Substitutions in a nanobody against a thioredoxin family protein from Chloroflexota

The target is a thioredoxin family protein from Chloroflexota, and the sequence used may be one domain of it: MALLQVVVAQHCPFCRDAEELARRARTWFPDLNIEILDLEADGAVKPDAVAAVPTFLLDGRVLALGNPRAEDLRRRLARRLAARCRGGGAHATYDPRDRS
The binder is a nanobody, and its starting sequence is: QVQLQESGGGLVQPGGSLRLSCAASGSTVIFDFMGWYRQAPGKQRELVAAINSGGSTKYADSVKGRFTISRDNAKNTVYLQMNSLKPEDTAVYYCTAYDFGRIAKYWGQGTQVTVSS

Modelled complex:
């Protein structure tokens, strides 16, 4: 299943809007898994690709920086999810054992 | 050390205007966001306005149309223009800034705004 992560920080005024936008994304794509990654939570690990909050990641790759418009987010998700199905298992998971 | 210094508070009549400034020192980074919170006696601190590094803004419903936030990235300074002030706007106003590189949020010491006849 595809994973949408929203990278946030505590007390970030723009981050609550990002969480709401992610919840709307589930209504568009019911099979989408959603995770809120709070950089200030105990044990949080900042993904290397993330340079700002909020940031949307789909399967570990940046999908959007900041808060996109809802229609833009929906379009980006649709394109990436469709490519995932057509790409014959172009899964964005990282596995260190696959590297020589 | 990052330090935030507010200025521009004071006593003003209802319907009057004030402009708050907050300058950040001790760093040359452009903060991910800067903003203003306020706290009246016996109440919880609440967001007034925020602005991110790209210029997008967010306002509390109670101040929309009356307050305007802006920033000058070259000076690491955020401003709050407060128009049509009401007694309900009386509070200590705190500047805040967020530095993504350090995963750190900073607060100023606060500046008093009092709206009274």
């Amino acid at each position: 299943m595809a994973l949408l992560q929203v990278v946030v920080a505590q007390h970030c005024p723009f981050c609550r809007d990002a969480e709401e936008l992610a919840r709307r994304a589930r209504t568009w794509f019911p099979d989408l898994n959603i995770e809120i990654l709070d950089l200030e939570a105990d044990g949080a690990v900042k993904p290397d690709a993330v340079a700002a909050v909020p940031t949307f990641l789909l399967d570990g790759r940046v999908l959007a920086l900041g808060n996109p418009r809802a229609e833009d987010l929906r379009r980006r998700l649709a394109r990436r999810l469709a490519a995932r199905c057509r790409g014959g298992g172009a899964h964005a998971t990282y596995d260190p054992r696959d590297r020589s | 050390q990052v330090q935030l210094q507010e200025s521009g508070g004071g006593l003003v009549q209802p319907g009057g205007s004030l402009r708050l400034s907050c300058a950040a020192s001790g760093s040359t980074v452009i903060f991910d966001f800067m903003g203003w919170y306020r706290q009246a006696p016996g109440k919880q601190r609440e967001l007034v306005a925020a602005i991110n590094s790209g210029g997008s803004t967010k306002y509390a419903d109670s101040v929309k149309g009356r307050f305007t936030i802006s920033r000058d990235n070259a000076k690491n300074t955020v401003y709050l223009q407060m128009n049509s002030l009401k007694p309900e706007d009386t509070a200590v106003y705190y500047c805040t800034a967020y530095d993504f590189g350090r995963i750190a949020k900073y607060w100023g010491q606060g500046t008093q705004v009092t709206v009274s006849s």
Structures and binding effects here are all computed, none has been measured, and any of them could be wrong.

After Ala50Met, the binder is predicted to bind more loosely than the template, which at this point is the starting nanobody. Residue numbers simply count along each chain, and position 50 lies in CDR2, the second of the three binding loops. In the template, Ala50 is a small side chain resting against the target's Pro13 and Phe14. With methionine there, the model offers no placement reliable enough to read new contacts from. A likely reason for the loss is size, since methionine is much longer than alanine and has to fit where a very small group sat. The template keeps Ala50.

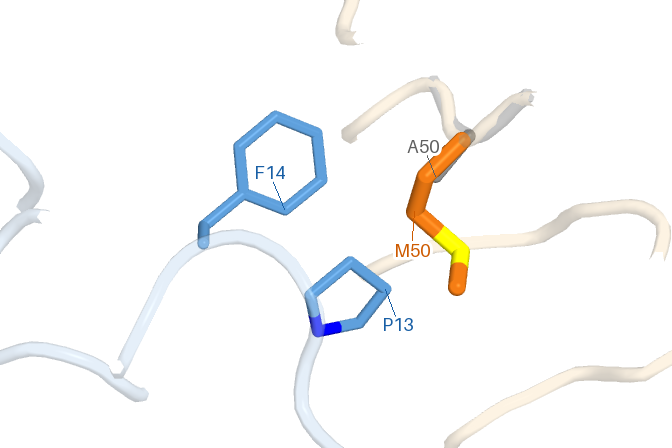
Ala50Met laid onto the earlier design's pose, with the old side chain in gray, the new one in orange and the target's Pro13 and Phe14 in blue. The close-ups each come from a single predicted structure, whose polar contacts are dashed; the text goes by what most predictions agree on, which may be fewer bonds.

When you put Tyr98Phe into the binder, predicted affinity for the target rises. Position 98 is in CDR3, the third binding loop, and the template's Tyr98 lies against the target's Ala9 and Val53. Phe98 touches the same two residues, and nearby the binder's Phe33 picks up a contact with Val53. The two side chains differ only by tyrosine's hydroxyl, which makes no recorded hydrogen bond to the target. Losing a polar group that faces two greasy residues probably accounts for the gain. Phe98 is carried forward, and this variant becomes the template.

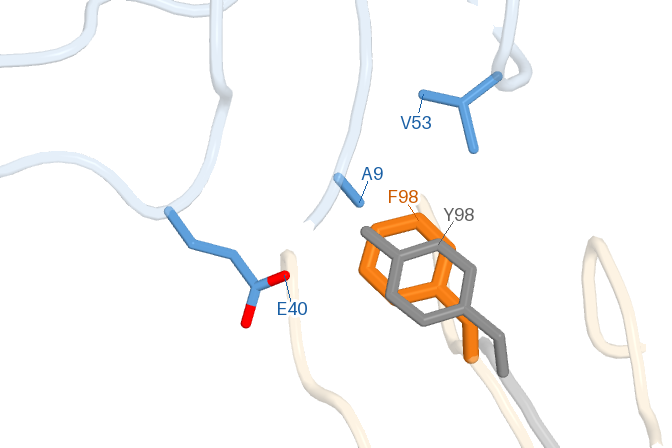
Tyr98Phe beside the target's Ala9, Glu40 and Val53.

As long as Ile103Pro is included, the binder is expected to underperform the template by a wide margin. Ile103 is further along CDR3, where its branched, greasy side chain packs against the target's Leu39. The model gives no trustworthy position for Pro103, so what becomes of that contact is unknown. Proline is smaller than isoleucine and its ring stiffens the backbone, so the loop may no longer settle as it did. The template stays as it was, with Ile103.

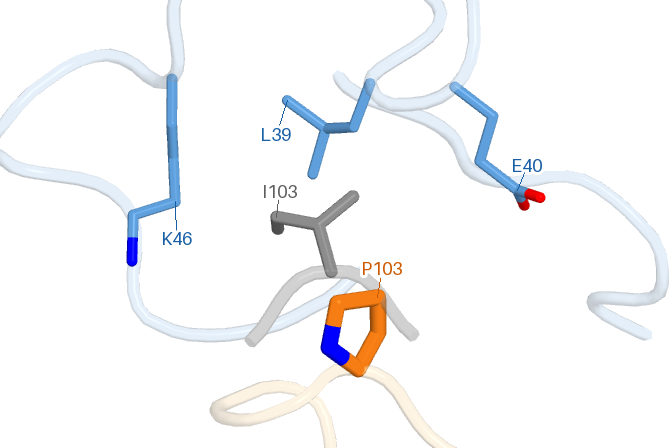
Ile103Pro with the target's Leu39, Glu40 and Lys46.

Let's talk about Gly101Ser/Ile103Val, a pair within CDR3. It is predicted to help binding to the target. Gly101 makes only a marginal contact with the target's Lys46, whereas Ser101 forms a hydrogen bond to Lys46 through its own backbone. Val103 still packs on the target's Leu39, as Ile103 did, with a slightly smaller side chain of the same greasy, branched kind. The new hydrogen bond may be what helps, but the two substitutions arrive together and neither can be credited alone. Both are carried forward in the new template.

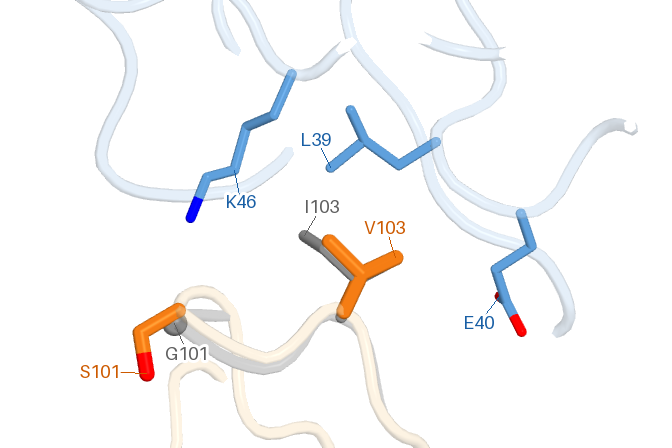
Ile103Val and Gly101Ser with the target's Leu39, Glu40 and Lys46.

In the Phe98His/Lys105Asn variant, the bond with the target is predicted to be far weaker than in the template. Both positions are in CDR3. Phe98 packs on the target's Ala9 and Val53, while Lys105 lies against His11 and forms a salt bridge with Glu40, also on the target. Neither replacement is placed with any confidence, so the new contacts can't be described. On chemistry alone, histidine is more polar than phenylalanine and suits greasy neighbors less well, and asparagine has no charge to offer Glu40. Which of the two matters more is not resolved. The template keeps Phe98 and Lys105.

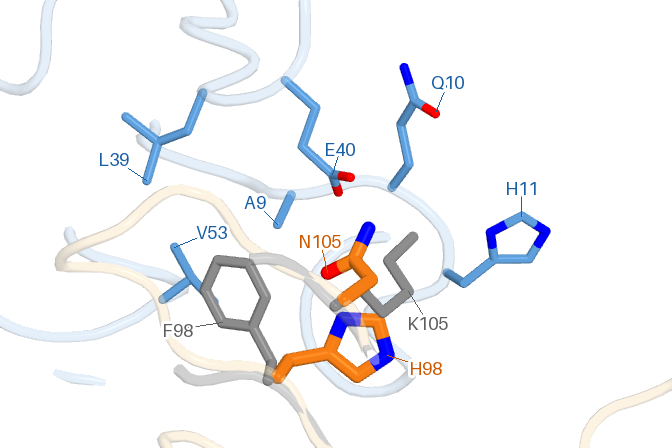
Lys105Asn and Phe98His laid onto the earlier design's pose, with the target's Ala9, Gln10, His11, Leu39, Glu40 and Val53.

Should the binder carry Ala50Thr/Lys105Tyr, its predicted affinity for the target will fall sharply. In CDR2, Thr50 still touches the target's Pro13 and Phe14, just as Ala50 does. In CDR3, Tyr105 keeps the contact with His11 and its side chain gains hydrogen bonds to the backbone of His11 and Cys12, but the salt bridge between Lys105 and the target's Glu40 is gone. The whole binder also shifts on the target, and Phe33 loses its contact with Val53. Both new side chains are larger than the old ones, which may be what forces the shift, though the pair can't be separated here. Neither is kept.

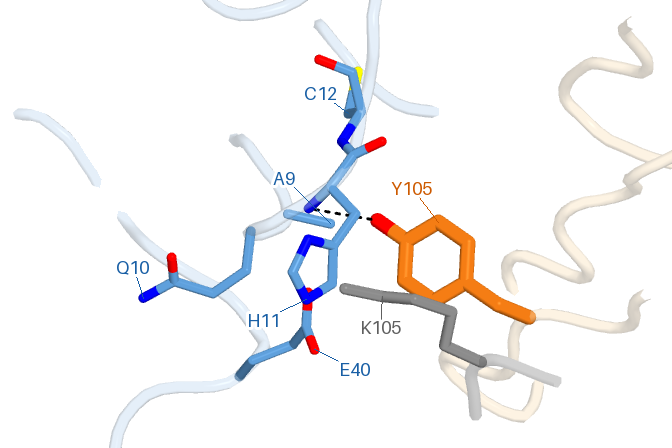
Lys105Tyr with the target's Ala9, Gln10, His11, Cys12 and Glu40.

After Phe33Leu/Lys105Ser, the binder is predicted to bind far more loosely. Phe33, in CDR1, the first binding loop, lies across the target's Cys12, Pro13, Phe14 and Val53. Leu33 holds on to Cys12 and Phe14 only. At position 105 the salt bridge to the target's Glu40 gives way to hydrogen bonds from serine to that same residue, and Phe98 now touches Glu40 too. Meanwhile Asp32 loses its hydrogen bond to the backbone of Val53. The shrunken contact at position 33 fits the result, since leucine lacks the broad, flat ring of phenylalanine, but serine may share the blame. The template is unchanged.

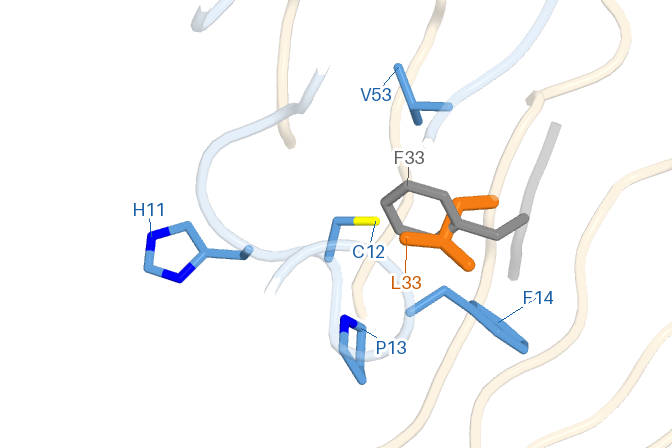
Phe33Leu with the target's His11, Cys12, Pro13, Phe14 and Val53.

When you put Asn52Thr/Thr57Asn into the binder, predicted affinity for the target falls. Both positions are in CDR2 and both face the target's Phe14, Asn52 with a proper contact and Thr57 with only a glancing one. Thr52 and Asn57 reproduce those contacts almost exactly. The one recorded loss is elsewhere, where Phe33 no longer touches Val53. The local contacts therefore don't explain the drop, and nothing shows which substitution is responsible. The template keeps Asn52 and Thr57.

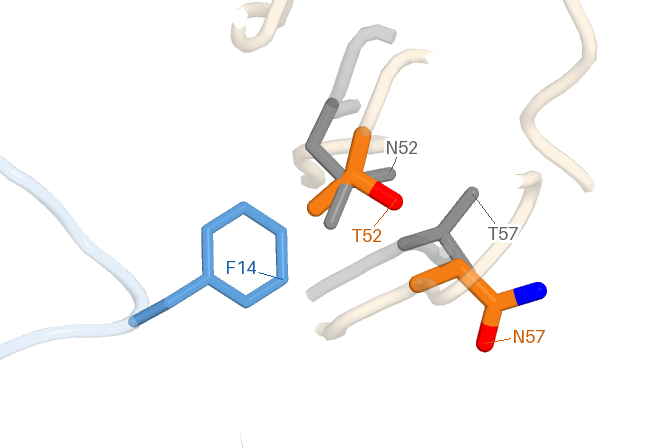
Asn52Thr and Thr57Asn beside the target's Phe14.

As long as Phe100Trp is included, the binder is expected to fall far short of the template. Phe100, in CDR3, has the widest set of contacts in the binder, touching the target's Leu39, Lys46, Val50, Ala51, Ala52 and Val53. Trp100 has no reliable modelled position, so its contacts are unknown. Tryptophan is also aromatic and greasy, which leaves size as the likeliest problem, with its double ring too large for surroundings that accept a single one. Phe100 stays in the template.

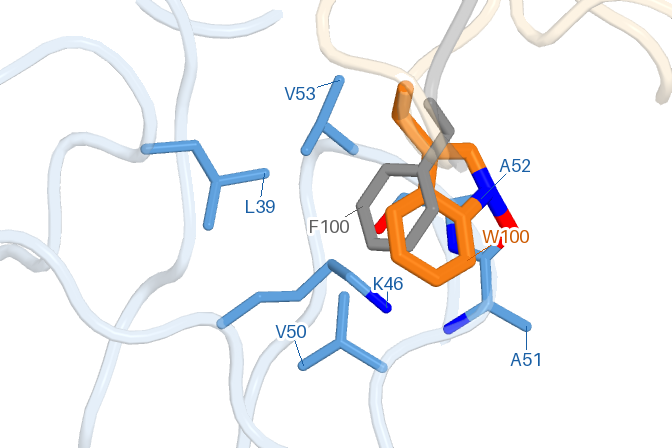
Phe100Trp with the target's Leu39, Lys46, Val50, Ala51, Ala52 and Val53.

Let's talk about Phe98Tyr, which puts back the residue the starting nanobody had. It is predicted to hurt binding badly. Tyr98 touches the target's Ala9 and Val53, exactly as Phe98 does. Lys105 gains a hydrogen bond to the target's Gln10, while Phe33 loses its contact with Val53. The direction agrees with the earlier swap at this position, and the same inference holds, that a hydroxyl is unwelcome beside greasy residues. The contacts don't show why the predicted loss should be so large. Phe98 remains.

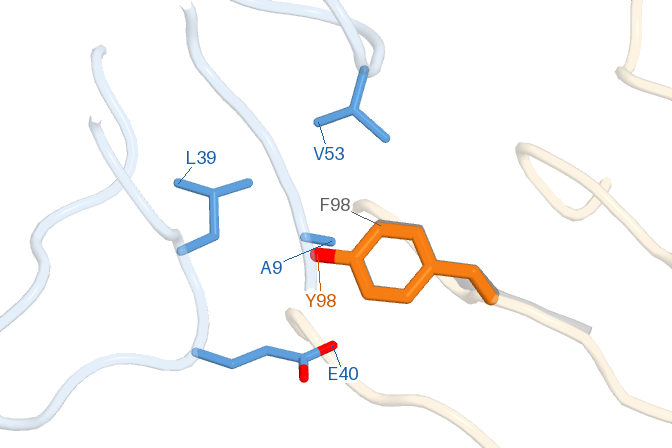
Phe98Tyr with the target's Ala9, Leu39, Glu40 and Val53.

In the Ile51Leu/Asn52Tyr variant, the bond with the target is predicted to be much weaker than in the template. These are neighbors in CDR2. Ile51 only grazes the target's Phe14, while Asn52 packs on it. Neither new side chain has a dependable position, so there are no new contacts to compare. Leucine is close to isoleucine in size and greasiness, whereas tyrosine is far bulkier than asparagine, so crowding at position 52 is a reasonable suspicion, though not an isolated one. Both original residues stay.

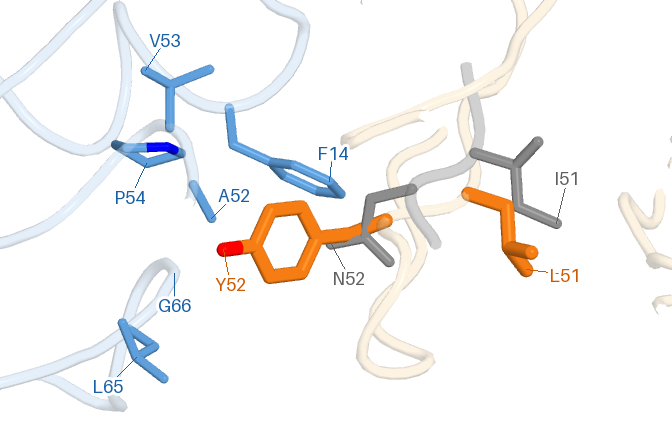
Asn52Tyr and Ile51Leu with the target's Phe14, Ala52, Val53, Pro54, Leu65 and Gly66.

Should the binder carry Phe100Tyr, its affinity for the target is predicted to fall. Tyr100 keeps every packing contact of Phe100, from the target's Leu39 and Lys46 through Val50, Ala51, Ala52 and Val53. Its side chain even adds a hydrogen bond to the backbone of Val50. The variant still ranks below the template, which suggests that placing a polar hydroxyl among mostly greasy residues costs more than the hydrogen bond returns. An extra bond in a model is no guarantee of a better binder. Phe100 is retained.

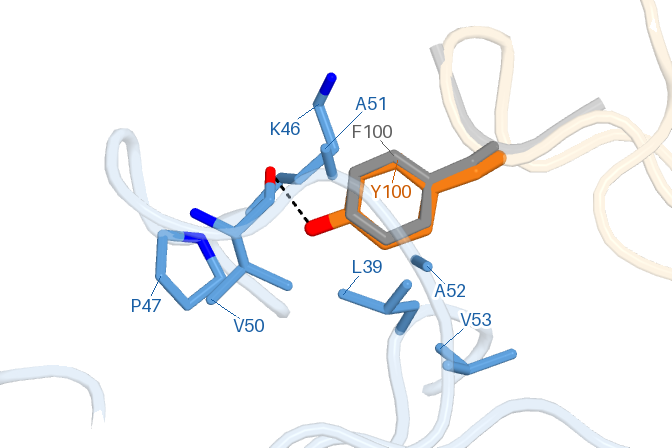
Phe100Tyr with the target's Leu39, Lys46, Pro47, Val50, Ala51, Ala52 and Val53.

After Thr57Arg/Ser101Leu, the binder is predicted to bind more loosely. Arg57, in CDR2, brushes the target's Phe14 as lightly as Thr57 does. Leu101, in CDR3, keeps the hydrogen bond to Lys46, which is possible because the binder's backbone makes it and not the side chain. With the recorded contacts unchanged at both places, they offer no explanation, and the two substitutions can't be told apart. The template keeps Thr57 and Ser101.

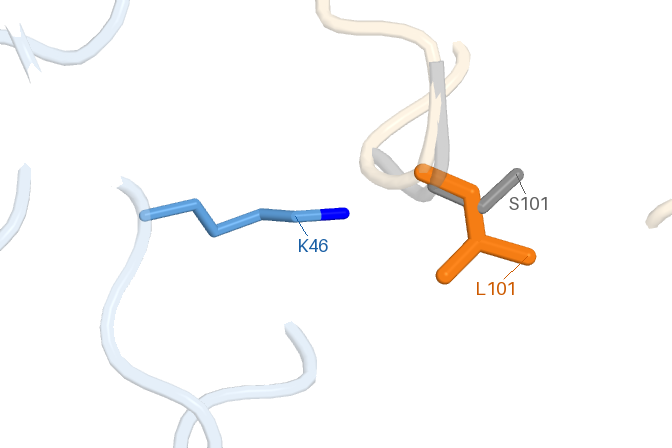
Ser101Leu beside the target's Lys46.

When you put Phe33Leu/Thr57Glu into the binder, predicted affinity for the target falls steeply. Phe33 in CDR1 spans the target's Cys12, Pro13, Phe14 and Val53, and Thr57 in CDR2 sits at the edge of Phe14. The model places neither replacement with confidence. Leucine gives up an aromatic ring, and glutamate brings a negative charge toward a greasy residue, so either could plausibly do harm. This pair alone can't say which does. Neither is carried forward.

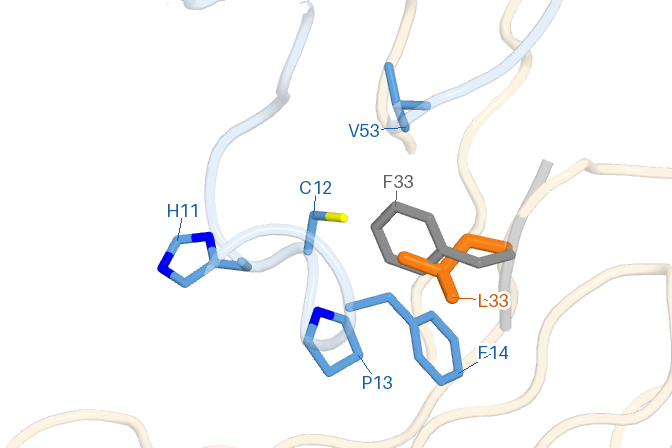
Phe33Leu, from the variant that also carries Thr57Glu, with the target's His11, Cys12, Pro13, Phe14 and Val53.

As long as Phe33Leu is included, here with no other change, the binder is expected to underperform the template by a wide margin. Leu33 has no reliable position, so the fate of the contacts with the target's Cys12, Pro13, Phe14 and Val53 can't be read directly. The result does isolate the substitution, and it shows that losing Phe33 is enough for a large predicted drop. The missing aromatic ring is the probable cause, as leucine is just as greasy but offers less surface. Phe33 stays.

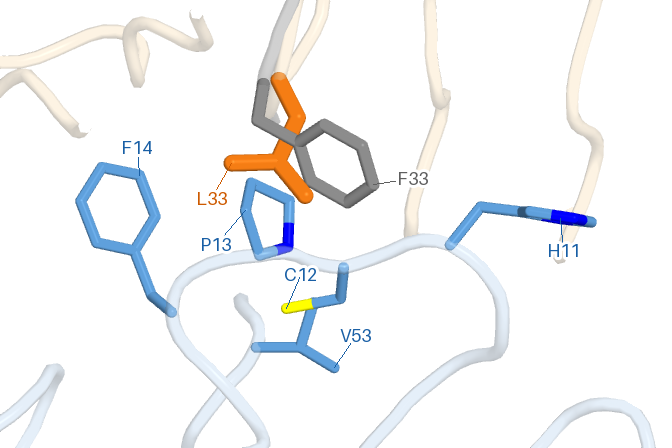
Phe33Leu as a single substitution, with the target's His11, Cys12, Pro13, Phe14 and Val53.

Let's talk about Asp32Leu/Lys105Asp. It is predicted to hurt binding to the target. In CDR1, Asp32 touches the target's Ala52 and its side chain hydrogen-bonds to the backbone of Val53. Leu32 packs on both residues but can't make that bond. In CDR3, Asp105 keeps touching His11 and gains a hydrogen bond to it, yet it now puts a negative charge near the target's Glu40, where Lys105 had formed a salt bridge. Phe33 and Phe98 both lose contact with Val53 as well. The lost hydrogen bond and the like charges both fit the result, and their shares are unknown. The template keeps Asp32 and Lys105.

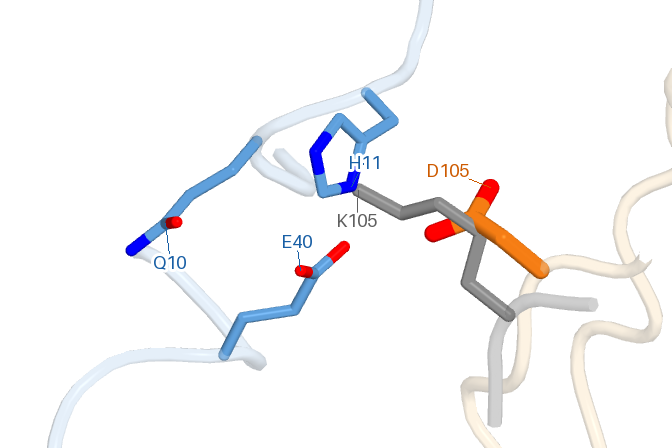
Lys105Asp with the target's Gln10, His11 and Glu40.

In the Val103Tyr variant, the bond with the target is predicted to be far weaker than in the template. Val103 is the compact CDR3 residue that packs on the target's Leu39. Tyr103 can't be placed reliably, so its contacts are unknown. It is much larger than valine and carries a polar hydroxyl, and the likeliest reading is that it doesn't fit where a small greasy side chain does. Val103 is kept.

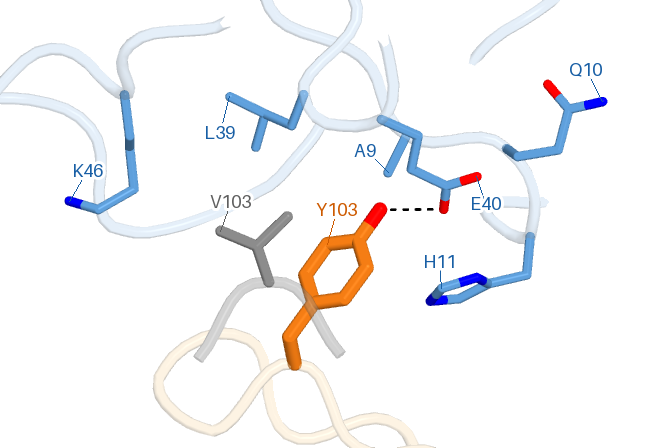
Val103Tyr with the target's Ala9, Gln10, His11, Leu39, Glu40 and Lys46.

Should the binder carry Asp32Asn/Lys105Thr, its affinity for the target is predicted to rise. Asn32, in CDR1, keeps the contact with the target's Ala52 and the side-chain hydrogen bond to the backbone of Val53, and it now packs on Val53 too. Thr105, in CDR3, still touches His11 but gives up the salt bridge with Glu40. Phe100 gains a backbone hydrogen bond to Lys46, while Phe33 loses its contact with Val53. Asparagine probably suits position 32 because it is polar enough to keep the hydrogen bond without carrying a charge. The salt bridge is evidently not essential in this setting, though the pair doesn't reveal what each substitution contributes. Both are carried forward.

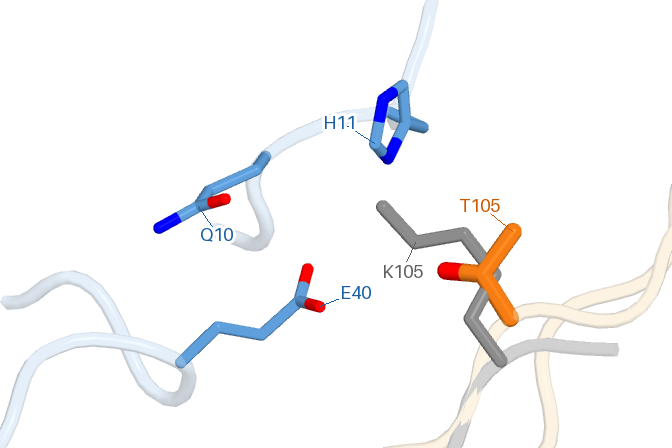
Lys105Thr with the target's Gln10, His11 and Glu40.

That variant is the best of the series. It differs from the starting nanobody by Asp32Asn, Tyr98Phe, Gly101Ser, Ile103Val and Lys105Thr, and it is predicted to bind far better than the start, with moderate confidence in the modelled interface. Its sequence is: QVQLQESGGGLVQPGGSLRLSCAASGSTVIFNFMGWYRQAPGKQRELVAAINSGGSTKYADSVKGRFTISRDNAKNTVYLQMNSLKPEDTAVYYCTAFDFSRVATYWGQGTQVTVSS

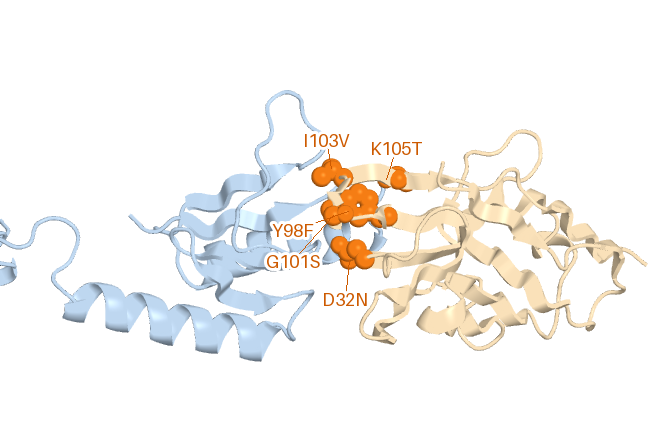
The whole final complex, with the target in pale blue, the binder in pale orange and the side chains that differ from the start as orange spheres.

What the predictions favor against this target is a mostly greasy, closely fitted surface. The clearest demands are at positions 33, 98 and 100, which all want phenylalanine. At 33, leucine alone is enough for a large predicted loss on the patch around the target's Cys12, Pro13 and Phe14. At 98, beside Ala9 and Val53, phenylalanine beats tyrosine in both directions. At 100, against Leu39, Lys46 and the stretch from Val50 to Val53, both tyrosine and tryptophan do worse.

Position 103, facing Leu39, favors a small branched side chain such as valine or isoleucine, and proline and tyrosine both cost a great deal. Position 50, against Pro13 and Phe14, favors alanine. Methionine alone does worse there, and threonine appears only in a losing pair. Position 32 seems to want a polar side chain that can hydrogen-bond to the backbone of Val53, with asparagine in the best design.

Other lessons are softer. At position 105, threonine is in the best design, while asparagine, tyrosine, serine and aspartate all appear in losing pairs, so none of them is judged alone. Serine at 101 comes in with a winning partner, and leucine there comes with a losing one. Every change tried at 52 and 57 lowers the prediction, always in company, so asparagine and threonine are the safer choices. Lys58, which forms a salt bridge with the target's Asp17, and Leu47, which packs on Pro13, are never varied, and keeping them is simply prudent.

The things to avoid are extra bulk at 50, 100 and 103, a hydroxyl at 98 or 100, and a negative charge near Glu40. It is also wise not to chase a single new hydrogen bond at the expense of a good greasy fit.